Interviewer: The target is the glycine cleavage system H protein from Propionibacterium: MDIPAELRYSIEHEWVRIDGSVARIGVTAYATSALGDIVYVSLPTVGSSVVAQDACGELESTKSVSDLFAPVSGVVTSVNNAVIENPESIGTDPYGEGWLFDVELSDPSQVDTLLNASGYAAHVEQQG

The starting binder is this nanobody, with both chains numbered sequentially: QVQLVESVGGLVQPGDSLRLSCAASGPTFRIYAMAWFRQVPGKEREFVSHIRALGRTFYADSVEGRFTISRDSAKRTVYLQMNTLAPEDTAAYYCAASLRDYISYGIEEDYDSWGQGTLVTVSS

Predicted structure:
Amino acid sequence: MDIPAELRYSIEHEWVRIDGSVARIGVTAYATSALGDIVYVSLPTVGSSVVAQDACGELESTKSVSDLFAPVSGVVTSVNNAVIENPESIGTDPYGEGWLFDVELSDPSQVDTLLNASGYAAHVEQQG
Amino acid sequence: QVQLVESVGGLVQPGDSLRLSCAASGPTFRIYAMAWFRQVPGKEREFVSHIRALGRTFYADSVEGRFTISRDSAKRTVYLQMNTLAPEDTAAYYCAASLRDYISYGIEEDYDSWGQGTLVTVSS
């Protein structure tokens, strides 16, 4: 399973890419494999605040459902409208075009509490 | 280990209402969803209702419009309001919780914790 080394990860299978004070957030290839064909995504509203570890959206496939959790706190600065219109792209390119939303970090220290790639790989293996 | 405790069920007449509750206790594991299942003796346990953390709900066709699943604002308690009860609703009702994020809401094997069950009897 592809787990890019440069990203940080939550135990709820979100990835975080940092660019300055902005965090880009998506779900991992493991999450998309577990869901199957994604048919619906609900994302937080631009301008709203999200709180680390709180649910802020959801993903649904033909066979399962998941809540989307915010891996970090901050204000949502953008959402990927392309995946709202075509949710299946989340599964085909989860780390690229399948990104979900951007957050202007309110507490940058939260990034240090996230898993690195090897820690996330261990987490995935333990879930079985 | 998360423990689930259902309220006492009961014996009611056709057309009556009954509200069940289920409280979760134990370690601070995140509960991603809670659900109700039911079982008539000699039959497989069947899905009744499911509620997600953000409040989205799902129902079996047989109860939709009559039953309502809800949770209080503290999130560790789930309720099942059962209206317009009929003899075919007689069953043991089980509360369930998922400690995993990605599940199929109608599949009992996808739930990690279960209550002991509470009997609801709808008499003639």
């Amino acid at each position: 399973m592809d787990i890019p080394a440069e990203l940080r990860y939550s135990i709820e299978h979100e990835w975080v890419r940092i660019d300055g004070s902005v965090a880009r957030i998506g779900v991992t290839a493991y999450a998309t494999s577990a869901l199957g064909d994604i048919v619906y995504v609900s994302l937080p509203t631009v301008g709203s605040s999200v709180v680390a570890q709180d649910a802020c959206g959801e993903l649904e496939s033909t066979k399962s459902v998941s809540d989307l959790f915010a891996p970090v706190s901050g204000v949502v600065t953008s959402v990927n409208n392309a995946v709202i219109e075509n949710p299946e792209s989340i599964g085909t390119d989860p780390y690229g075009e399948g990104w979900l939303f951007d957050v202007e970090l309110s507490d940058p220290s939260q990034v240090d509490t996230l898993l690195n790639a090897s820690g996330y790989a261990a987490h995935v293996e333990q879930q079985g | 280990q998360v423990q689930l405790v259902e309220s006492v069920g009961g014996l009611v007449q056709p057309g009556d209402s009954l509200r069940l509750s289920c409280a979760a206790s134990g370690p601070t594991f995140r509960i991603y969803a809670m659900a109700w299942f039911r079982q008539v003796p000699g039959k497989e346990r069947e899905f009744v209702s499911h509620i997600r953390a953000l409040g989205r709900t799902f129902y079996a066709d047989s109860v939709e419009g009559r039953f309502t699943i809800s949770r209080d604002s503290a999130k560790r308690t789930v309720y099942l309001q059962m209206n317009t009860l009929a003899p075919e609703d007689t069953a043991a009702y089980y509360c369930a919780a998922s400690l995993r994020d990605y599940i199929s809401y109608g599949i009992e094997e996808d739930y990690d914790s279960w209550g002991q069950g509470t009997l609801v009897t709808v008499s003639s």

Designer: All structures and binding effects here are computed predictions rather than measurements.

Interviewer: The first variant makes Y102F and S104Y in the binder's CDR3. Y102 lies against target H13, A31, A34, L35 and S66, and S104 hydrogen-bonds to the backbone of target K63. What happens?

Designer: Predicted binding is essentially unchanged, so the starting sequence remains the working design. F102 keeps the same neighbours, suggesting the hydroxyl is dispensable. Y104 rests against target K63 without the hydrogen bond.

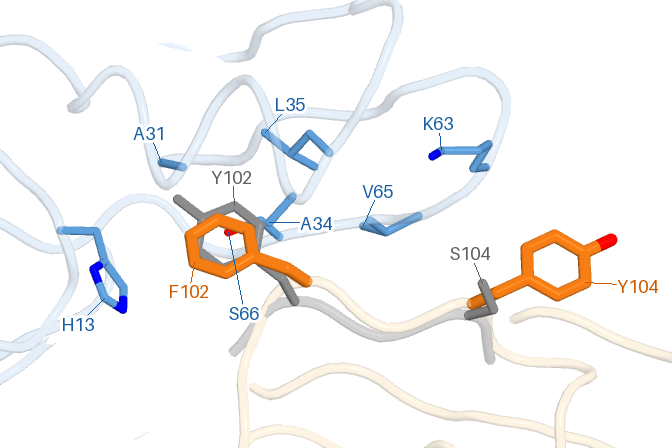
Y102F and S104Y, with old side chains gray and new ones orange, beside target residues in blue, including H13, L35 and K63. Dashes in these pictures mark polar contacts in a single prediction; some don't hold up in repeat predictions, and the text doesn't count them.

Interviewer: What about A53Y, I103Y and S104W? The original residues hydrogen-bond to target D67, V65 and K63, respectively.

Designer: The variant is inferior by the score, and it has no reliable placement on the target. Three larger aromatic side chains may crowd the interface, but none can be singled out.

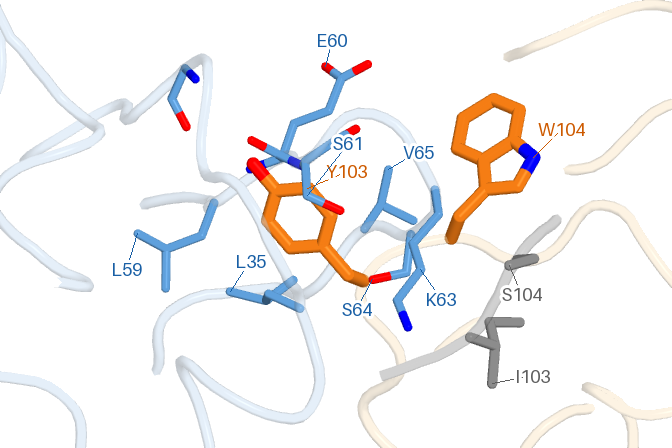
I103Y and S104W laid onto the earlier design's pose, near target Y40, K63 and V65.

Interviewer: Now D101Q joins Y102F. Binder D101 hydrogen-bonds to target S66 and the backbone of D67, close to that residue's negative charge.

Designer: Predicted binding is greatly improved, and this becomes the working design. Q101 keeps a hydrogen bond to target S66 and reaches the backbone of E12, while binder F29 gains contact with target I11 and E12. F102 sits as the tyrosine does. Since Y102F also appears in the neutral variant, relief of charge repulsion by glutamine is a plausible explanation, though D101Q is not isolated.

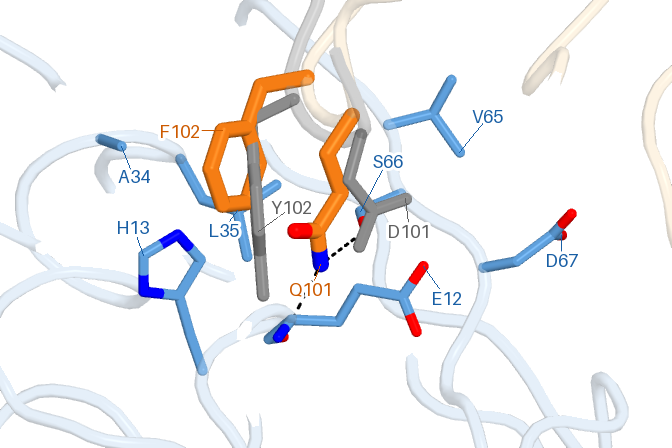
D101Q and Y102F with target E12, H13, S66 and D67.

Interviewer: And R30Y with R52H? Binder R30 forms a salt bridge with target E12 and touches Q53 and F69. Binder R52 pairs with target E58 and D67 and lies against V65.

Designer: By the model, this variant is far less likely to bind, and its position is uncertain. Removing both arginines probably costs charge pairing with this acidic surface.

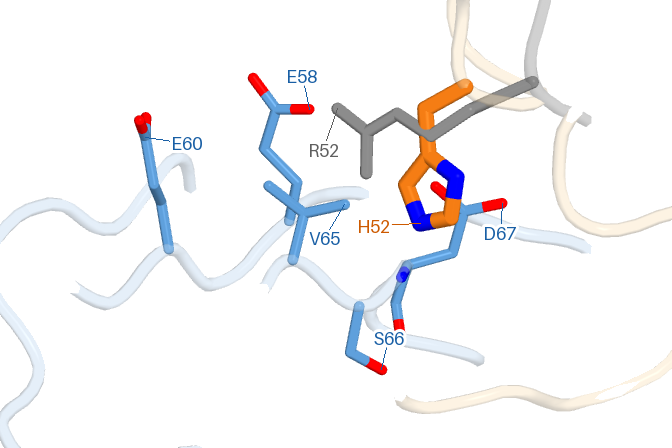
R52H near target E58, E60 and D67.

Interviewer: Take L54I, I103M and E109G. Binder L54 touches target A55 and G57, I103 shares a backbone hydrogen bond with target V65, and E109 has no lasting contact.

Designer: Predicted binding is improved, and all three are carried forward. I54 adds contact with target C56 and D67, including a hydrogen bond from its backbone to D67, and binder A53 meets target F69. M103 keeps the backbone bond, and G109 stays unengaged. A closer fit in CDR2 may explain the gain, but the substitutions come together.

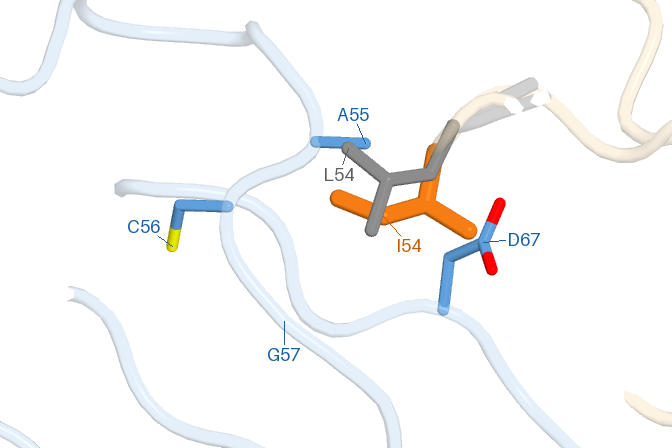
L54I with target A55, C56, G57 and D67.

Interviewer: How do Y32V and Y105F fare? Binder Y32 hydrogen-bonds to target E12 and rests against E12 and F69. Binder Y105 touches target V65.

Designer: Predicted binding is sharply reduced. F105 keeps its contact, but V32 only grazes target D67 and F69, and binder R30 loses its interactions. The ring at 32 may help hold CDR1 in place.

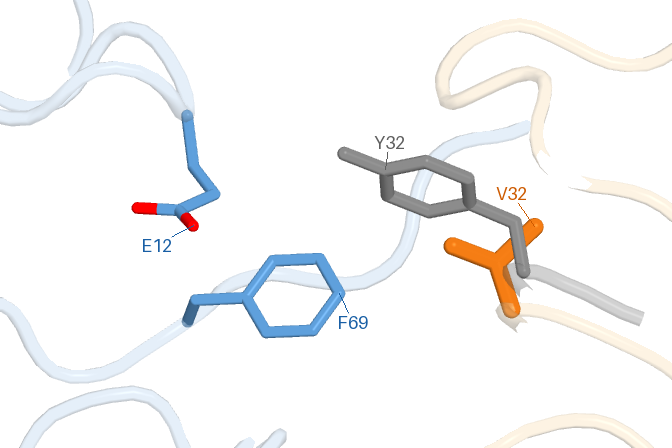
Y32V beside target E12 and F69.

Interviewer: What of I54F with F102L? Binder I54 covers target A55 through G57 and D67, while F102 covers the patch around target H13 and L35.

Designer: That variant is far inferior by the score. F54 keeps most contacts, but L102 reaches only target L35, and binder M103 loses its backbone bond. Leucine seems unable to span the patch as a flat ring does.

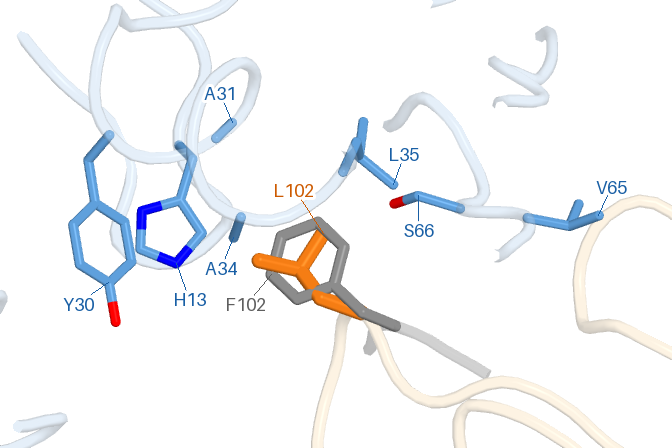
F102L among target H13, A31, A34 and L35.

Interviewer: Suppose Y32Q, R52Q and F102L come together. The old residues meet target E12 and F69, the E58 and D67 pair, and the L35 patch, respectively.

Designer: The model makes binding much less likely and finds no dependable arrangement. Losing two rings and a positive charge probably weakens all three loops' hold at once.

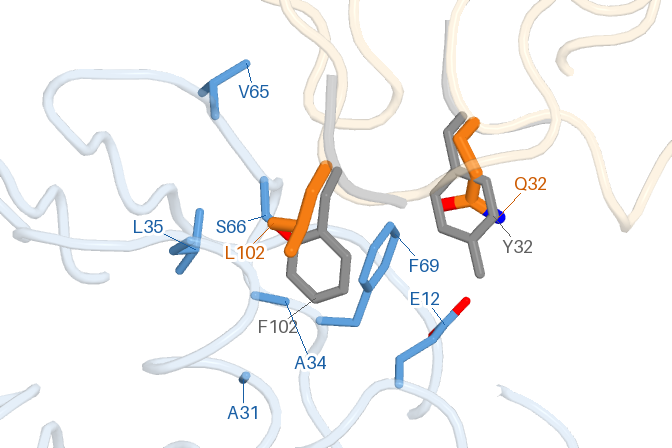
F102L and Y32Q laid onto the earlier design's pose, near target E12, L35 and F69.

Interviewer: And F29H with I54L? Binder F29 touches target I11 and E12, and position 54, beside target A55 through G57 and D67, returns to leucine.

Designer: Predicted binding is reduced. H29 makes no stable contact, L54 loses target D67, and binder R30 disengages. Those losses around R30 and D67 may matter, but neither substitution can be blamed alone.

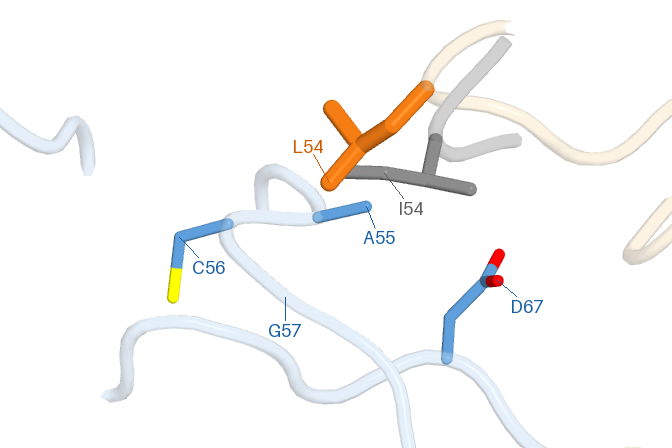
I54L with target A55, C56, G57 and D67.

Interviewer: Next come R30L, Y32N and Q101I. All three original residues contact target E12.

Designer: By the score, this is much inferior. L30 loses steady contact, and N32 only brushes target D67 and F69. I101 lies against target E12 and H13, with a backbone bond to S66. The salt bridge and hydrogen bonds to E12 are gone, which, with the lost ring, likely explains the drop.

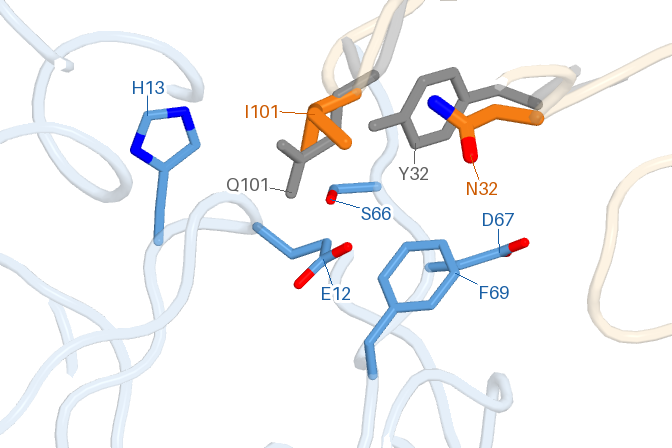
Q101I and Y32N near target E12, H13, S66 and F69.

Interviewer: How about Y32Q, R52L and S104L? Binder Y32 sits against target E12 and F69, R52 bridges target E58 and D67, and S104 now just skims target K63.

Designer: Binding is far less likely, by the model, with no trustworthy pose to inspect. I suspect the missing ring and charge again.

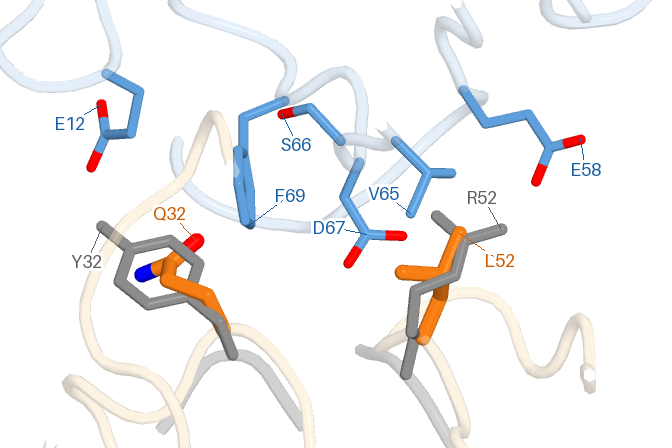
R52L and Y32Q with target E12, E58, D67 and F69.

Interviewer: What do Y32F and R52Y do at those same sites?

Designer: Predicted binding is greatly reduced. F32 touches only target F69, and Y52 only target V65. Binder Q101 also loses its hydrogen bond to target S66. Tyrosine cannot replace arginine's salt bridges, a plausible cause, though this pair does not separate the effects.

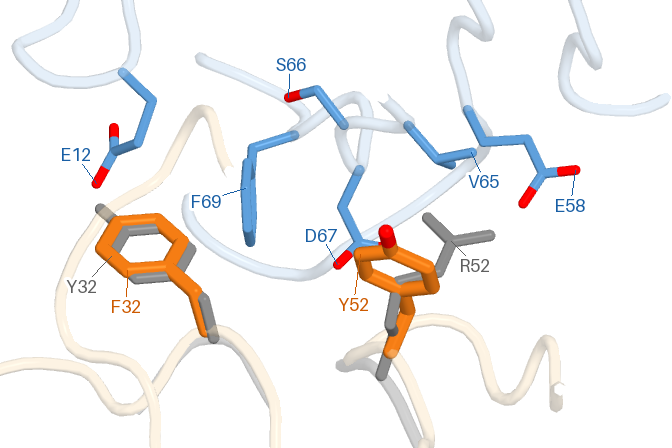
R52Y and Y32F with target E58, V65, D67 and F69.

Interviewer: Consider Q101G and M103A. Binder Q101 hydrogen-bonds to target E12 and S66, and M103 pairs its backbone with target V65.

Designer: The result is far inferior by the score. G101 offers only a backbone bond to target S66, and A103 scarcely reaches target S64 and V65. Such small residues may leave CDR3 too loose to hold against the target strand.

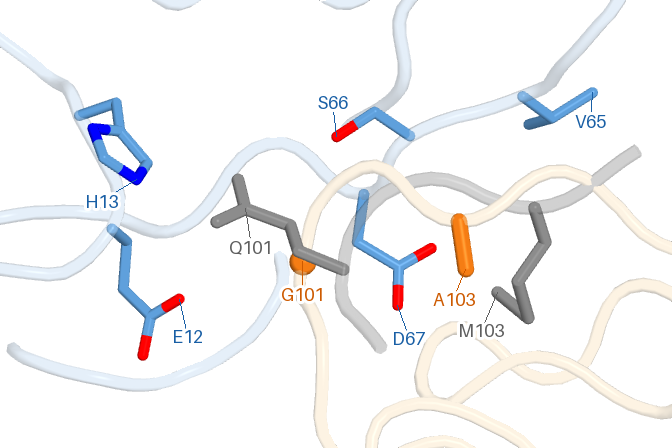
Q101G and M103A near target E12, V65 and S66.

Interviewer: And I54S with F102N, where the old side chains cover target A55 through G57 and the L35 patch?

Designer: Predicted binding is strongly reduced. S54 hydrogen-bonds to target D67, and N102 to target S66 while still touching L35. The new polar bonds apparently cannot repay the lost nonpolar packing.

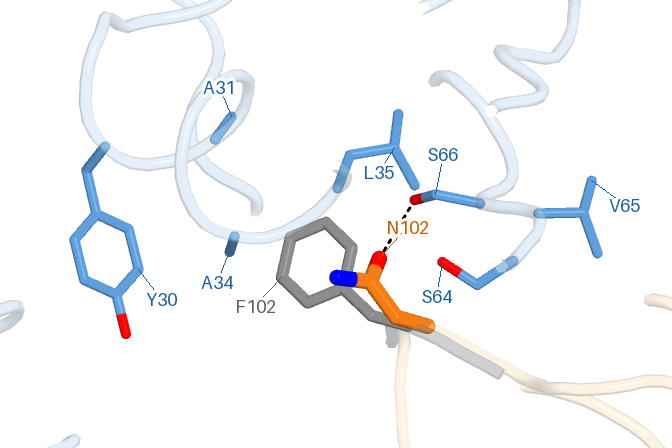
F102N beside target A31, A34, L35 and S66.

Interviewer: What about F29L and Y32F? Binder F29 touches target I11 and E12, while Y32 touches target F69 and hydrogen-bonds to E12.

Designer: This variant is superior by the score and becomes the working design. L29 has no persistent contact, and F32 lies against target E12 and F69 without the hydrogen bond. The contacts do not explain the gain. They do suggest that the hydroxyl is unnecessary, and that R52Y is the likelier problem in the earlier pairing.

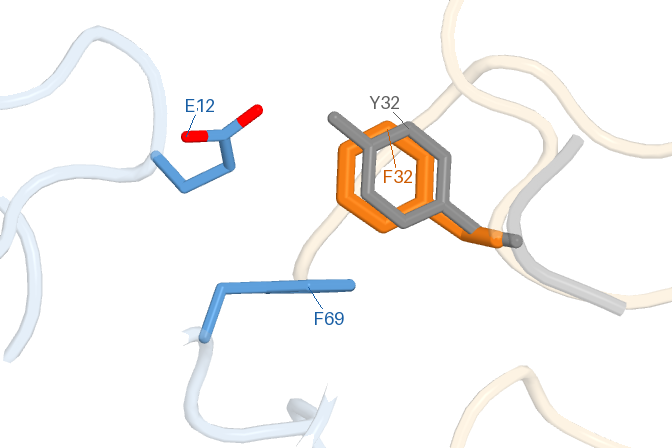
Y32F beside target E12 and F69.

Interviewer: Then take F32R and I54S. Binder F32 rests on target E12 and F69, and I54 on target A55 through G57 and D67.

Designer: The model rates it much less likely to bind. R32 touches only target F69, and S54 has just a hydrogen bond to target D67. Binder R30 and R52 also lose some contacts. Both substituted sites probably need packing that these polar side chains supply poorly.

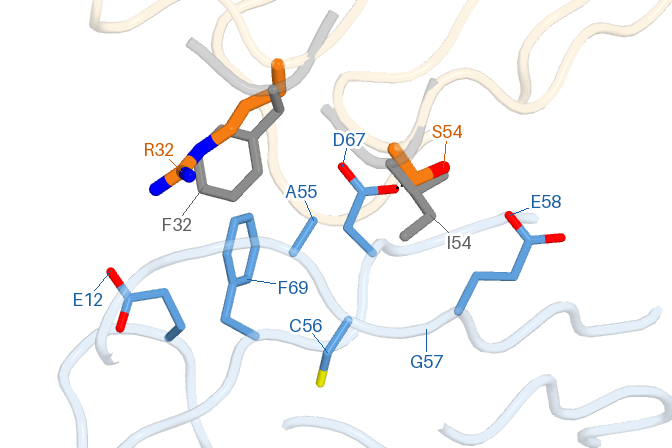
I54S and F32R with target E12, A55, D67 and F69.

Interviewer: Which design is best overall?

Designer: The one carrying F29L, Y32F, L54I, D101Q, Y102F, I103M and E109G. Its predicted binding is greatly improved over the start, and its interface is modelled confidently: QVQLVESVGGLVQPGDSLRLSCAASGPTLRIFAMAWFRQVPGKEREFVSHIRAIGRTFYADSVEGRFTISRDSAKRTVYLQMNTLAPEDTAAYYCAASLRQFMSYGIEGDYDSWGQGTLVTVSS

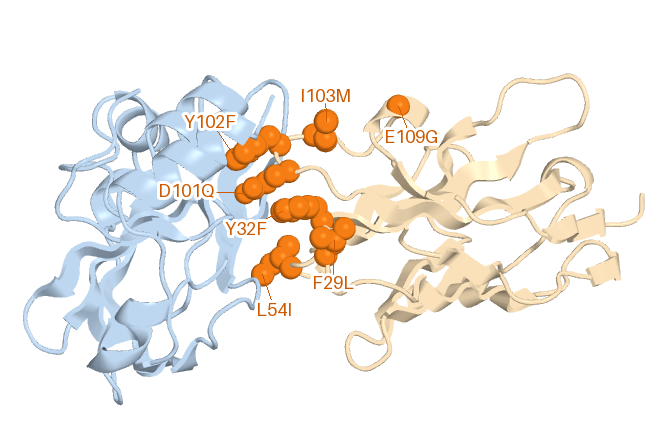
The final complex, with the target pale blue, the binder pale orange and side chains that differ from the start as orange spheres.

Interviewer: What does this target want from a binder?

Designer: The predictions favor positive charges facing its acids: binder R30 at target E12, R52 at target E58 and D67, and the unvaried R56 at target E58. They favor aromatic rings at binder 32, against target E12 and F69, and at binder 102, across target H13, A31, A34 and L35. Phenylalanine suffices at both. Isoleucine suits binder 54, neutral glutamine at 101 links target E12 and S66, and the backbone of binder 103 pairs with target V65.

They disfavor an acid at binder 101, replacing R30 or R52, giving up either ring, serine at 54, and shrinking or crowding CDR3 around 103. Because every variant combines substitutions, these preferences for single positions remain inferences.